Antibody variants against a bacterial PRD domain-containing protein

The target is a bacterial PRD domain-containing protein: MKAVSVVTIKKELKHRSSEELLELCLRLSKFKKENKELLTYLLFESHDETGYIETVKAEIDEQFQTINTNSYFYIKKSVRKILRNIKKYARYSLKKETEVELLLHFCTALKDFEPSIFKNITLNNIYDRQIIAIKKIVSNLHEDLQYDYNLILEELEEVSYNSKIFKL

The starting antibody Fv, numbered sequentially along each chain, is: VH: QVQLVQSGAEVKKPGASVKVSCKAFGYISKRYLIHWVRQAPGQGLEWVGWIIMRKGKTNYAQKFQGRVTMTRDTSISTAYMELSRLRSDDTAVYYCARSRLTYYYLDIWGQGTMVTVSS VL: DIQMTQSPSSVSASVGDRVTIACRASESILAYLNWYQQRPGKAPQLLIYASRILQSGVPSRFSGSGSGTDFTLTINSLQPEDFATYYCQQLMLSGSTFGGGTKLEIK

Structure prediction before any mutation:
């Protein structure tokens, strides 16, 4: 089964009543959790992007605080889940600065995490990939945004001794 | 918990320099900033600048460019602010305050250091 | 430099009153606006960051709102410990500015 184009969907939606559109939105929100979350963002958060970002940062901090630190197996599993959530929350926003802010915060929390992520190759690779992704996004932002983000990136770019050993 | 403790009060003559210290105690990531904020008697708060503790990078308010120097010693978790060519209108309480990397607010403040400039 | 204008410069109120303090930026600062409380002879303390998020341990009678250039701090049901001076602040790594302050006095 193939979906029609967004152009075709738009034409059909223009002919629907407000009540019909409400019913379609409600059905979409019930279909997948991500649709409900996206609609929540669009209706309640998008007018205050900085507030959204700071709320998500607080959630990231809470999630890091609850990680089971008994082994790197549990740490890796939790960190991957946190990163998937961050990428999802960033996708709800159309603003690239939101993605940068959330990923910078993730990398900061991860770099400061105890036990050190640099003792684990998988975690170190996760960290390095996000730093590379952030740099690419920042290079395309307006100059005034780049100043702040590049200062933060400079603080995050050091490589641990253990990471260098494992790469050999 | 994290605490900022500043050096004691200073009395200086016009034209001299003063150096105030701010030592951090408790759990300390090196990835934080120390801001300096001053308050003249009976007046409001005035931002002087910040220093990033790990690399020593600084940013000064335009008003203080050329007169202020911020430094740090990471081995003792201490930041310093030096103000030169002092004038009587530099008389103020000088606060240090912390921001964490990727947070844009000052959540921990030192007790303040009174600097008096008088002839 | 971004200029931050607070109003009023002082306000007299009674315990139990509701007080609103305004802060205006000379250009858009999005929601990068913080509120601090300073009691006489003490260092400032963070109340609210990102325009509306309460710092841990701050009573719920404090609230903030606004984005862009116009911001407010509201204190519902004033308590004796709330009589202090309040400052707004914009903070970015590129620079920071405080408002002129609002002194809240007991009537």
């Amino acid at each position: 089964m193939k979906a029609v184009s967004v152009v075709t969907i738009k034409k059909e939606l223009k002919h629907r009543s407000s009540e019909e559109l409400l019913e379609l939105c409600l059905r979409l929100s019930k279909f997948k959790k991500e649709n409900k979350e996206l609609l929540t963002y669009l209706l309640f958060e998008s007018h205050d992007e900085t507030g959204y970002i700071e709320t998500v940062k607080a959630e990231i901090d809470e999630q890091f605080q609850t990680i089971n630190t008994n082994s790197y197996f549990y740490i890796k599993k939790s960190v991957r889940k946190i990163l998937r959530n961050i990428k999802k929350y960033a996708r709800y926003s159309l603003k690239k600065e939101t993605e940068v802010e959330l990923l910078l915060h993730f990398c900061t929390a991860l770099k400061d995490f105890e036990p050190s992520i640099f003792k684990n190759i998988t975690l170190n690779n996760i960290y390095d990939r996000q730093i590379i992704a952030i740099k690419k996004i920042v290079s395309n932002l307006h100059e005034d945004l780049q100043y702040d983000y590049n200062l933060i990136l400079e603080e995050l770019e050091e490589v641990s001794y253990n990471s260098k050993i494992f790469k050999l | 918990q994290v605490q900022l403790v500043q050096s004691g009060a200073e009395v200086k003559k016009p034209g001299a320099s003063v150096k105030v210290s701010c030592k951090a105690f408790g759990y300390i990531s090196k990835r934080y900033l120390i801001h300096w904020v001053r308050q003249a008697p009976g007046q409001g708060l005035e931002w002087v600048g910040w220093i990033i503790m790990r690399k020593g990078k600084t940013n000064y308010a335009q008003k203080f460019q050329g007169r202020v120097t911020m430094t740090r010693d990471t081995s003792i978790s201490t930041a310093y602010m030096e103000l030169s060519r002092l004038r009587s209108d530099d008389t103020a309480v000088y606060y240090c305050a912390r921001s964490r990397l990727t947070y844009y607010y000052l959540d921990i403040w030192g007790q303040g250091t009174m600097v008096t400039v008088s002839s | 430099d971004i200029q931050m204008t607070q109003s009023p410069s002082s306000v007299s109120a009674s315990v139990g009153d509701r007080v609103t303090i305004a802060c205006r930026a000379s250009e858009s600062i999005l929601a990068y606006l913080n509120w601090y409380q300073q009691r006489p002879g003490k260092a400032p303390q963070l109340l609210i960051y990102a325009s509306r998020i309460l710092q841990s341990g701050v009573p719920s009678r404090f609230s903030g709102s606004g984005s862009g250039t116009d911001f407010t701090l509201t204190i519902n049901s004033l308590q004796p410990e709330d009589f202090a001076t309040y400052y707004c602040q914009q903070l970015m790594l590129s620079g920071s500015t405080f408002g002129g302050g609002t002194k809240l006095e007991i009537k």

All structures and effects on binding described here are predicted by computation, not measured in a laboratory.

1. Computed against the starting design, H:Y104M is strongly negative for binding. (H: and L: mark the heavy and light chains; unprefixed residues are the target's.) H:Y104 lies against E101 and hydrogen-bonds to it. Methionine cannot donate that bond, which may be why the candidate has no reliable pose. The start remains the parent, the best design so far.

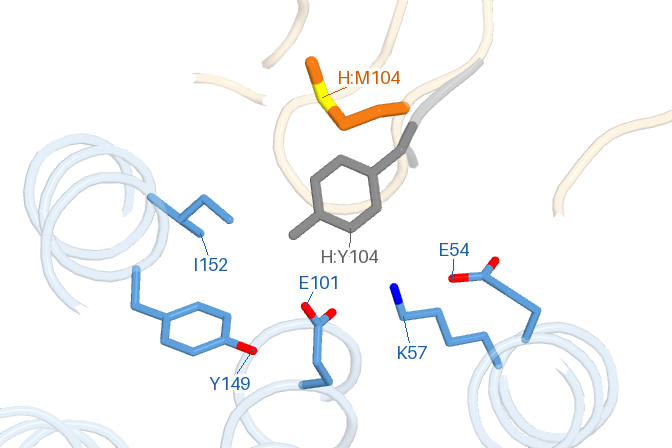
H:Y104M overlaid on the parent's pose, with the old side chain gray, the new one orange, and target residues including E101 and Y149 blue. In every panel, a dashed line is a polar contact in that particular model; some don't hold up in repeat predictions, and the text doesn't count them.

2. H:R31K/H:R54K is predicted to have little effect on binding. The arginines form salt bridges with D112 and E155, respectively. The lysines lose both, although H:K31 still touches K111 and D112, and H:K54 grazes E155 and V159. Retained charge and new light-chain contacts may compensate. The parent stays.

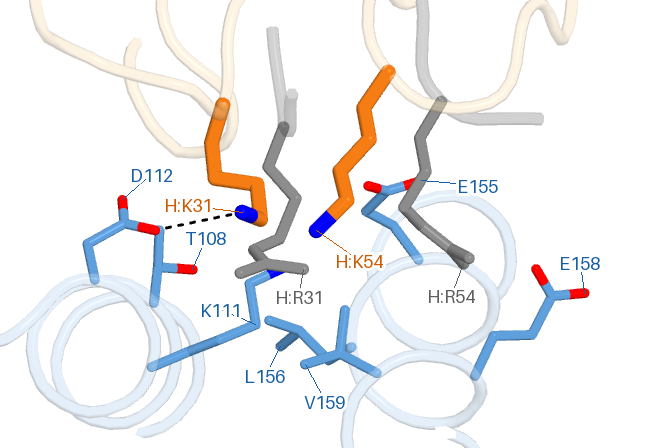
H:R31K/H:R54K near K111, D112, E155 and V159.

3. In the H:Y103E/L:A31Y candidate, predicted recognition of the target is far poorer than in the parent. H:Y103 hydrogen-bonds to D61 and H105, and L:A31 rests on T50. The candidate cannot be placed with confidence. Glutamate may repel D61, or the new tyrosine may crowd T50.

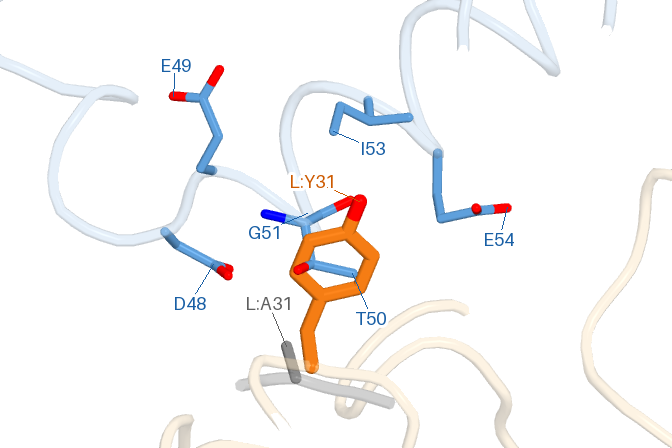
L:A31Y overlaid on the parent's pose, near T50, G51 and E54.

4. Computed against the parent, H:Y27N/L:A31G/L:R52Y is positive for binding. L:Y52 trades a salt bridge with D48 for a hydrogen bond to E45 and packing against D48 and G51. L:G31 only brushes T50, and neither residue at H:27 holds a steady contact. Elsewhere, contacts with D112 and H142 appear. No single substitution can be credited, and all three carry forward.

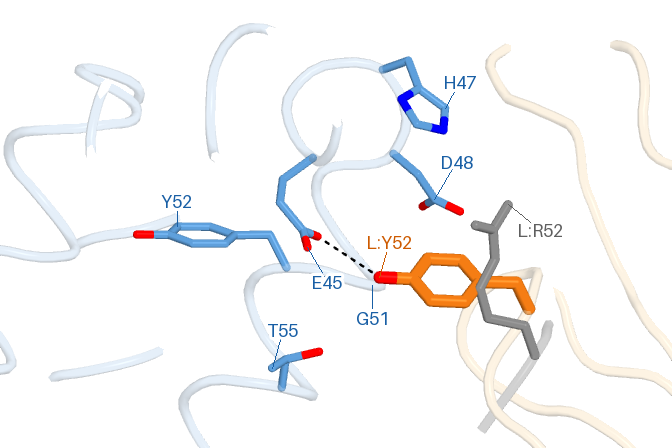
L:R52Y near E45, D48 and G51.

5. L:L93G is predicted to weaken binding severely. The leucine fits against D148, L151 and I152 while its backbone hydrogen-bonds to D148. With glycine, no dependable pose emerges. The likely cost is lost hydrophobic packing, perhaps along with a more flexible CDR-L3.

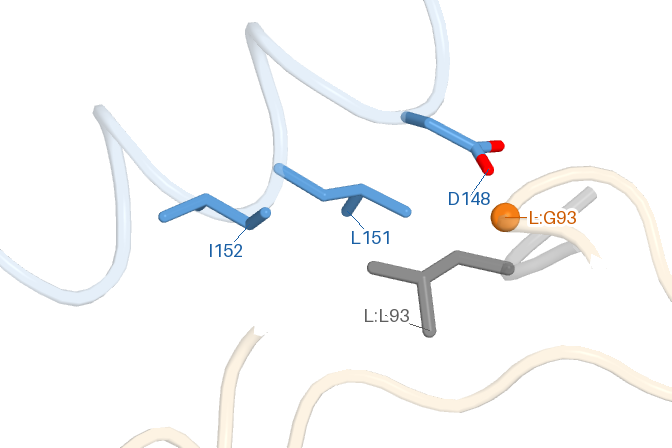
L:L93G overlaid on the parent's pose, near D148, L151 and I152.

6. In the H:R54E candidate, modelled recognition is far poorer than in the parent. H:R54, in CDR-H2, forms salt bridges with E155 and E158. With glutamate the pose shifts, H:E54 hydrogen-bonds to Y161 instead, and CDR-H1 loses contacts with D112 and E155. Repulsion from the acidic patch is a plausible cause.

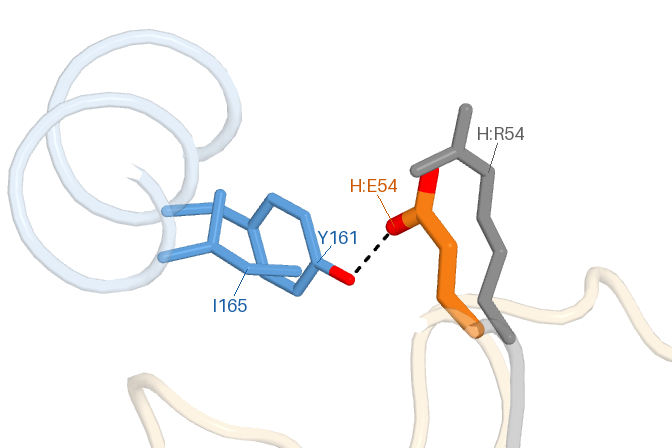
H:R54E near Y161 and I165, with the parent overlaid on the candidate's pose.

7. Computed against the parent, H:L101K/L:M92N is strongly negative for binding. H:L101 nestles among I152, E155 and L156, while L:M92 touches D144, L145 and D148. The candidate's pose is uncertain. Both substitutions replace nonpolar packing groups with polar ones, so either could be responsible.

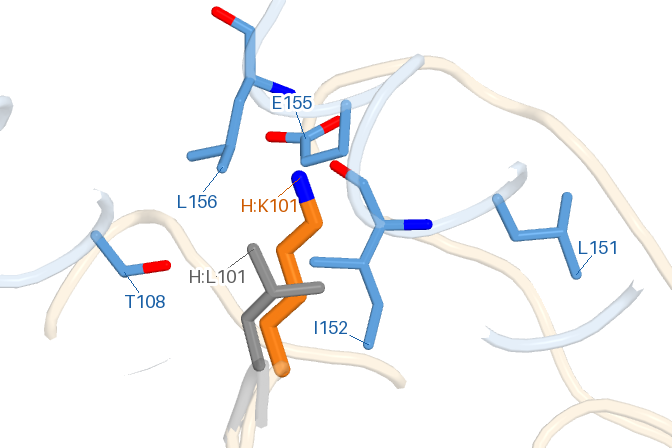
H:L101K overlaid on the parent's pose, near I152, E155 and L156.

8. H:I52Y/H:T102K/L:M92Y is expected to weaken binding greatly. In the parent, H:T102 fits against L104, H105 and I152, hydrogen-bonding to H105 and, through its backbone, to K57. H:I52 touches E155, and L:M92 lies by D148. All three replacements are larger, so crowding is possible, but there is no trustworthy pose to show it.

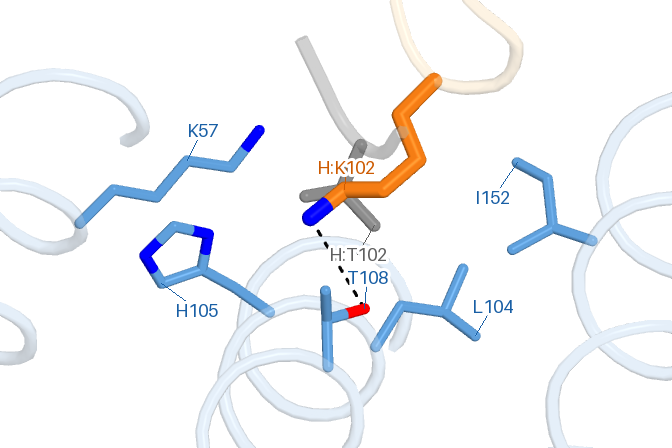
H:T102K near L104, H105 and I152.

9. In the H:R54Y/H:K55Y candidate, predicted recognition falls far below the parent's. H:R54 pairs with E155 and E158, and H:K55 hydrogen-bonds to the backbone of E154 and E157. The candidate finds no convincing pose, plausibly because it removes two positive charges facing an acidic surface.

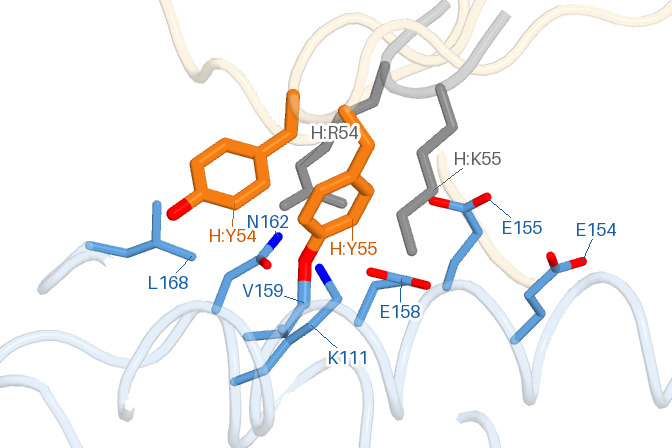
H:R54Y/H:K55Y near E154, E155 and E158.

10. Computed against the parent, H:I52H/L:M92R/L:S94N is negative for binding. H:H52 replaces packing with a hydrogen bond to E155. L:R92 adds a salt bridge with D148 and a bond to the D144 backbone, and L:N94 keeps serine's contacts with Y147 and D148. These local changes do not explain the decline, though CDR-H1 does lose contacts with D112 and the E155 backbone.

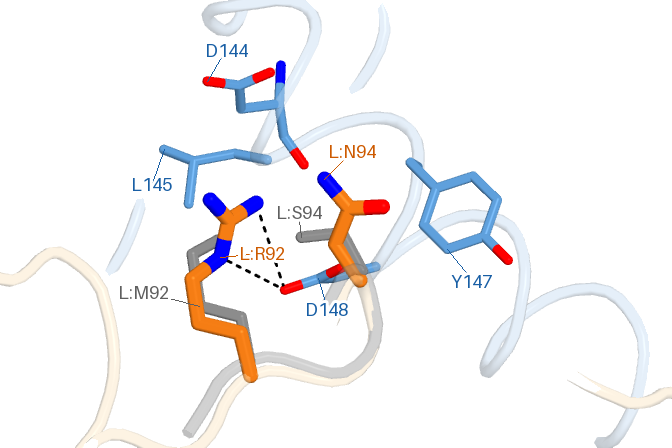
L:M92R/L:S94N near D144, Y147 and D148.

11. H:R54K/H:T102G is predicted to weaken binding sharply, leaving no reliable pose. Glycine removes the side chain that meets L104, H105 and I152, and lysine may reach E155 and E158 less well than arginine. Since H:R54K is tolerated in candidate 2, suspicion falls on H:T102G, although this pair does not isolate it.

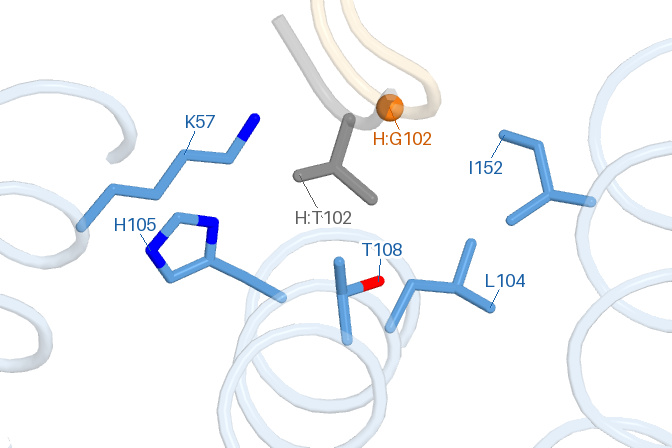
H:T102G near L104, H105 and I152.

12. In the L:L30K/L:Y52R candidate, predicted recognition is improved over the parent. L:L30 touches H142 and L145, whereas L:K30 forms a salt bridge with E97. The restored L:R52 gives up tyrosine's bond to E45 and pairs with D48 again. Both add positive charge opposite acidic residues, which may explain the gain, though their shares are unknown. Both carry forward.

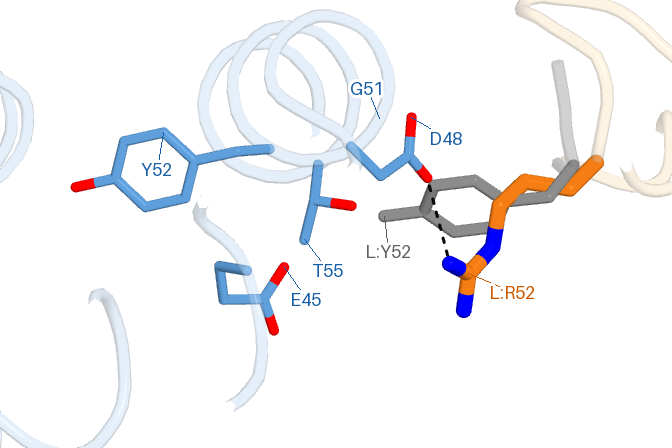
L:Y52R near E45, D48 and G51.

13. Computed against the new parent, H:T102Y is strongly negative for binding. Tyrosine lies against T108 and I152 but loses the hydrogen bonds to K57 and H105 and the packing with L104 and H105. Several contacts with E155 also disappear. This single substitution suggests that the site suits a small polar residue better than a ring.

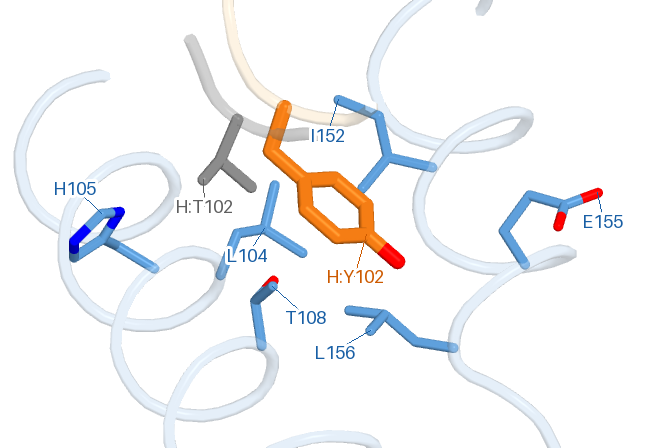
H:T102Y near L104, H105, T108 and I152.

14. H:Y104R is predicted to leave binding about the same. A salt bridge replaces tyrosine's hydrogen bond and packing at E101. Elsewhere, H:R100 pairs with D61, while H:R54 loses bonds to E155 and E157. Compared with methionine in candidate 1, this suggests that E101 needs a polar partner. The parent stays.

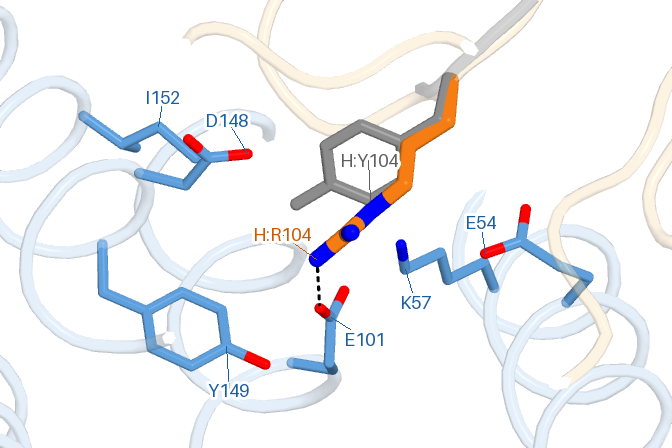
H:Y104R near K57, E101 and Y149.

15. In the H:I52L/H:Y103R/L:Y32F candidate, modelled recognition roughly equals the parent's. H:R103 keeps the packing with K57 and H105 and forms salt bridges with E54 and D61. H:L52 still touches E155, while L:F32 keeps T50 but loses E54. Lost contacts between other residues and E155 may offset the gains. None of the three is kept.

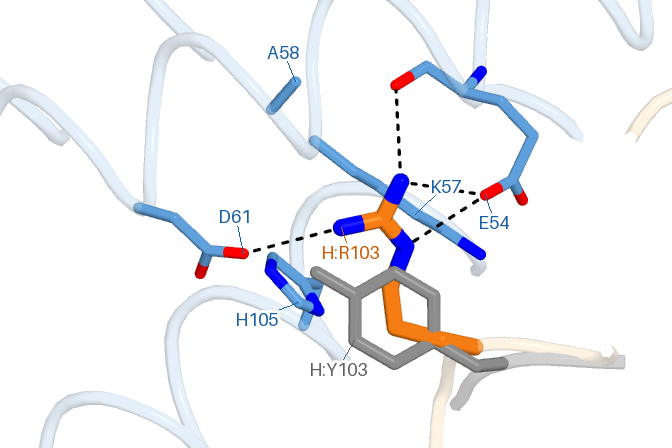
H:Y103R near E54, K57, D61 and H105.

16. Computed against the parent, H:R31Y is positive for binding. Arginine here forms salt bridges with D112, E155 and E158 but sits close to the positive K111. Tyrosine instead lies against T108, K111, D112 and L156, and H:S29 and the H:K30 backbone gain hydrogen bonds to D112. Broader packing and less repulsion at this position probably outweigh the lost bridges. The substitution carries forward.

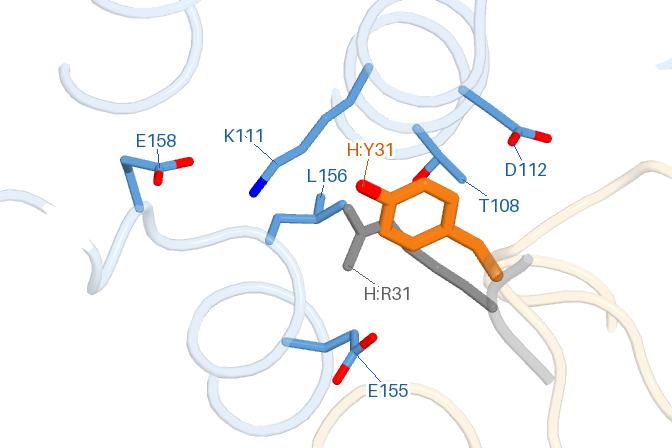
H:R31Y near T108, K111, D112 and L156.

17. H:Y31S/H:T102Q/L:S94I is predicted to weaken binding. H:S31 hydrogen-bonds to D112 but lacks the ring's packing. H:Q102 gains bonds to K57 and E101 while losing the H105 bond and the I152 contact. L:I94 keeps the backbone bond to D148 but loses the side-chain one. Any of these losses could contribute, and the parent stays.

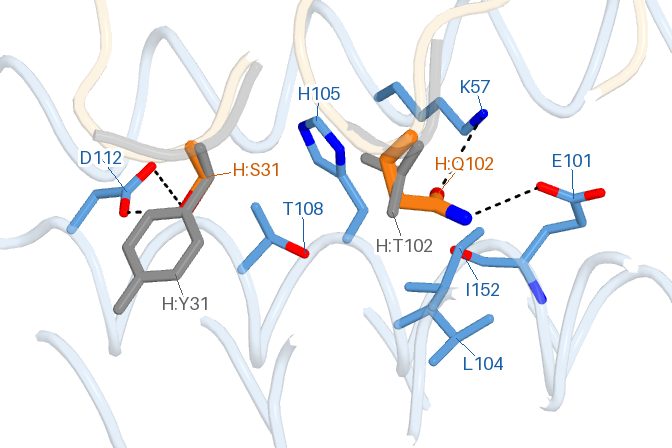
H:Y31S/H:T102Q near K57, E101, H105 and D112.

The best design overall is candidate 16, predicted to bind far better than the start. It carries H:Y27N/H:R31Y/L:L30K/L:A31G, with L:R52 back to its starting identity.

Its sequence is: VH: QVQLVQSGAEVKKPGASVKVSCKAFGNISKYYLIHWVRQAPGQGLEWVGWIIMRKGKTNYAQKFQGRVTMTRDTSISTAYMELSRLRSDDTAVYYCARSRLTYYYLDIWGQGTMVTVSS VL: DIQMTQSPSSVSASVGDRVTIACRASESIKGYLNWYQQRPGKAPQLLIYASRILQSGVPSRFSGSGSGTDFTLTINSLQPEDFATYYCQQLMLSGSTFGGGTKLEIK

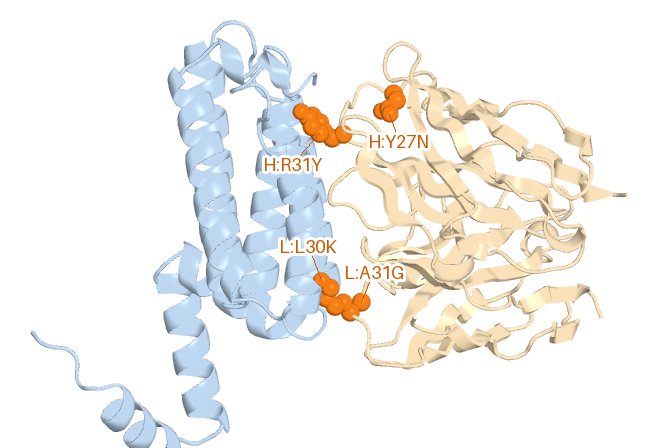
The final complex, with the target pale blue, the binder pale orange, and side chains that differ from the start as orange spheres.

The predictions favor an interface built on CDR-H3 and CDR-L3. Hydrophobic side chains at H:101 and L:93 cover the patch formed by L151, I152 and L156, and the small, polar H:T102 fits beside H105. H:103 and H:104 appear to need hydrogen-bond donors for D61 and E101. Tyrosine serves at both, and arginine is tolerated, although at H:103 it is tested only alongside other substitutions. At H:31, next to K111, tyrosine is favored over arginine.

Around this core, the predictions favor positive charge facing acidic residues, most clearly at H:54. Support for H:K55, L:K30 and L:R52 comes only from combined substitutions, and the bridge from L:K30 to E97 is not among the final model's contacts. The changes to avoid are an acid at H:54, a bulky residue at H:102, methionine at H:104 and glycine at L:93. Extra salt bridges alone do not ensure better predicted binding, so each should be weighed against the packing and hydrogen bonds lost with it.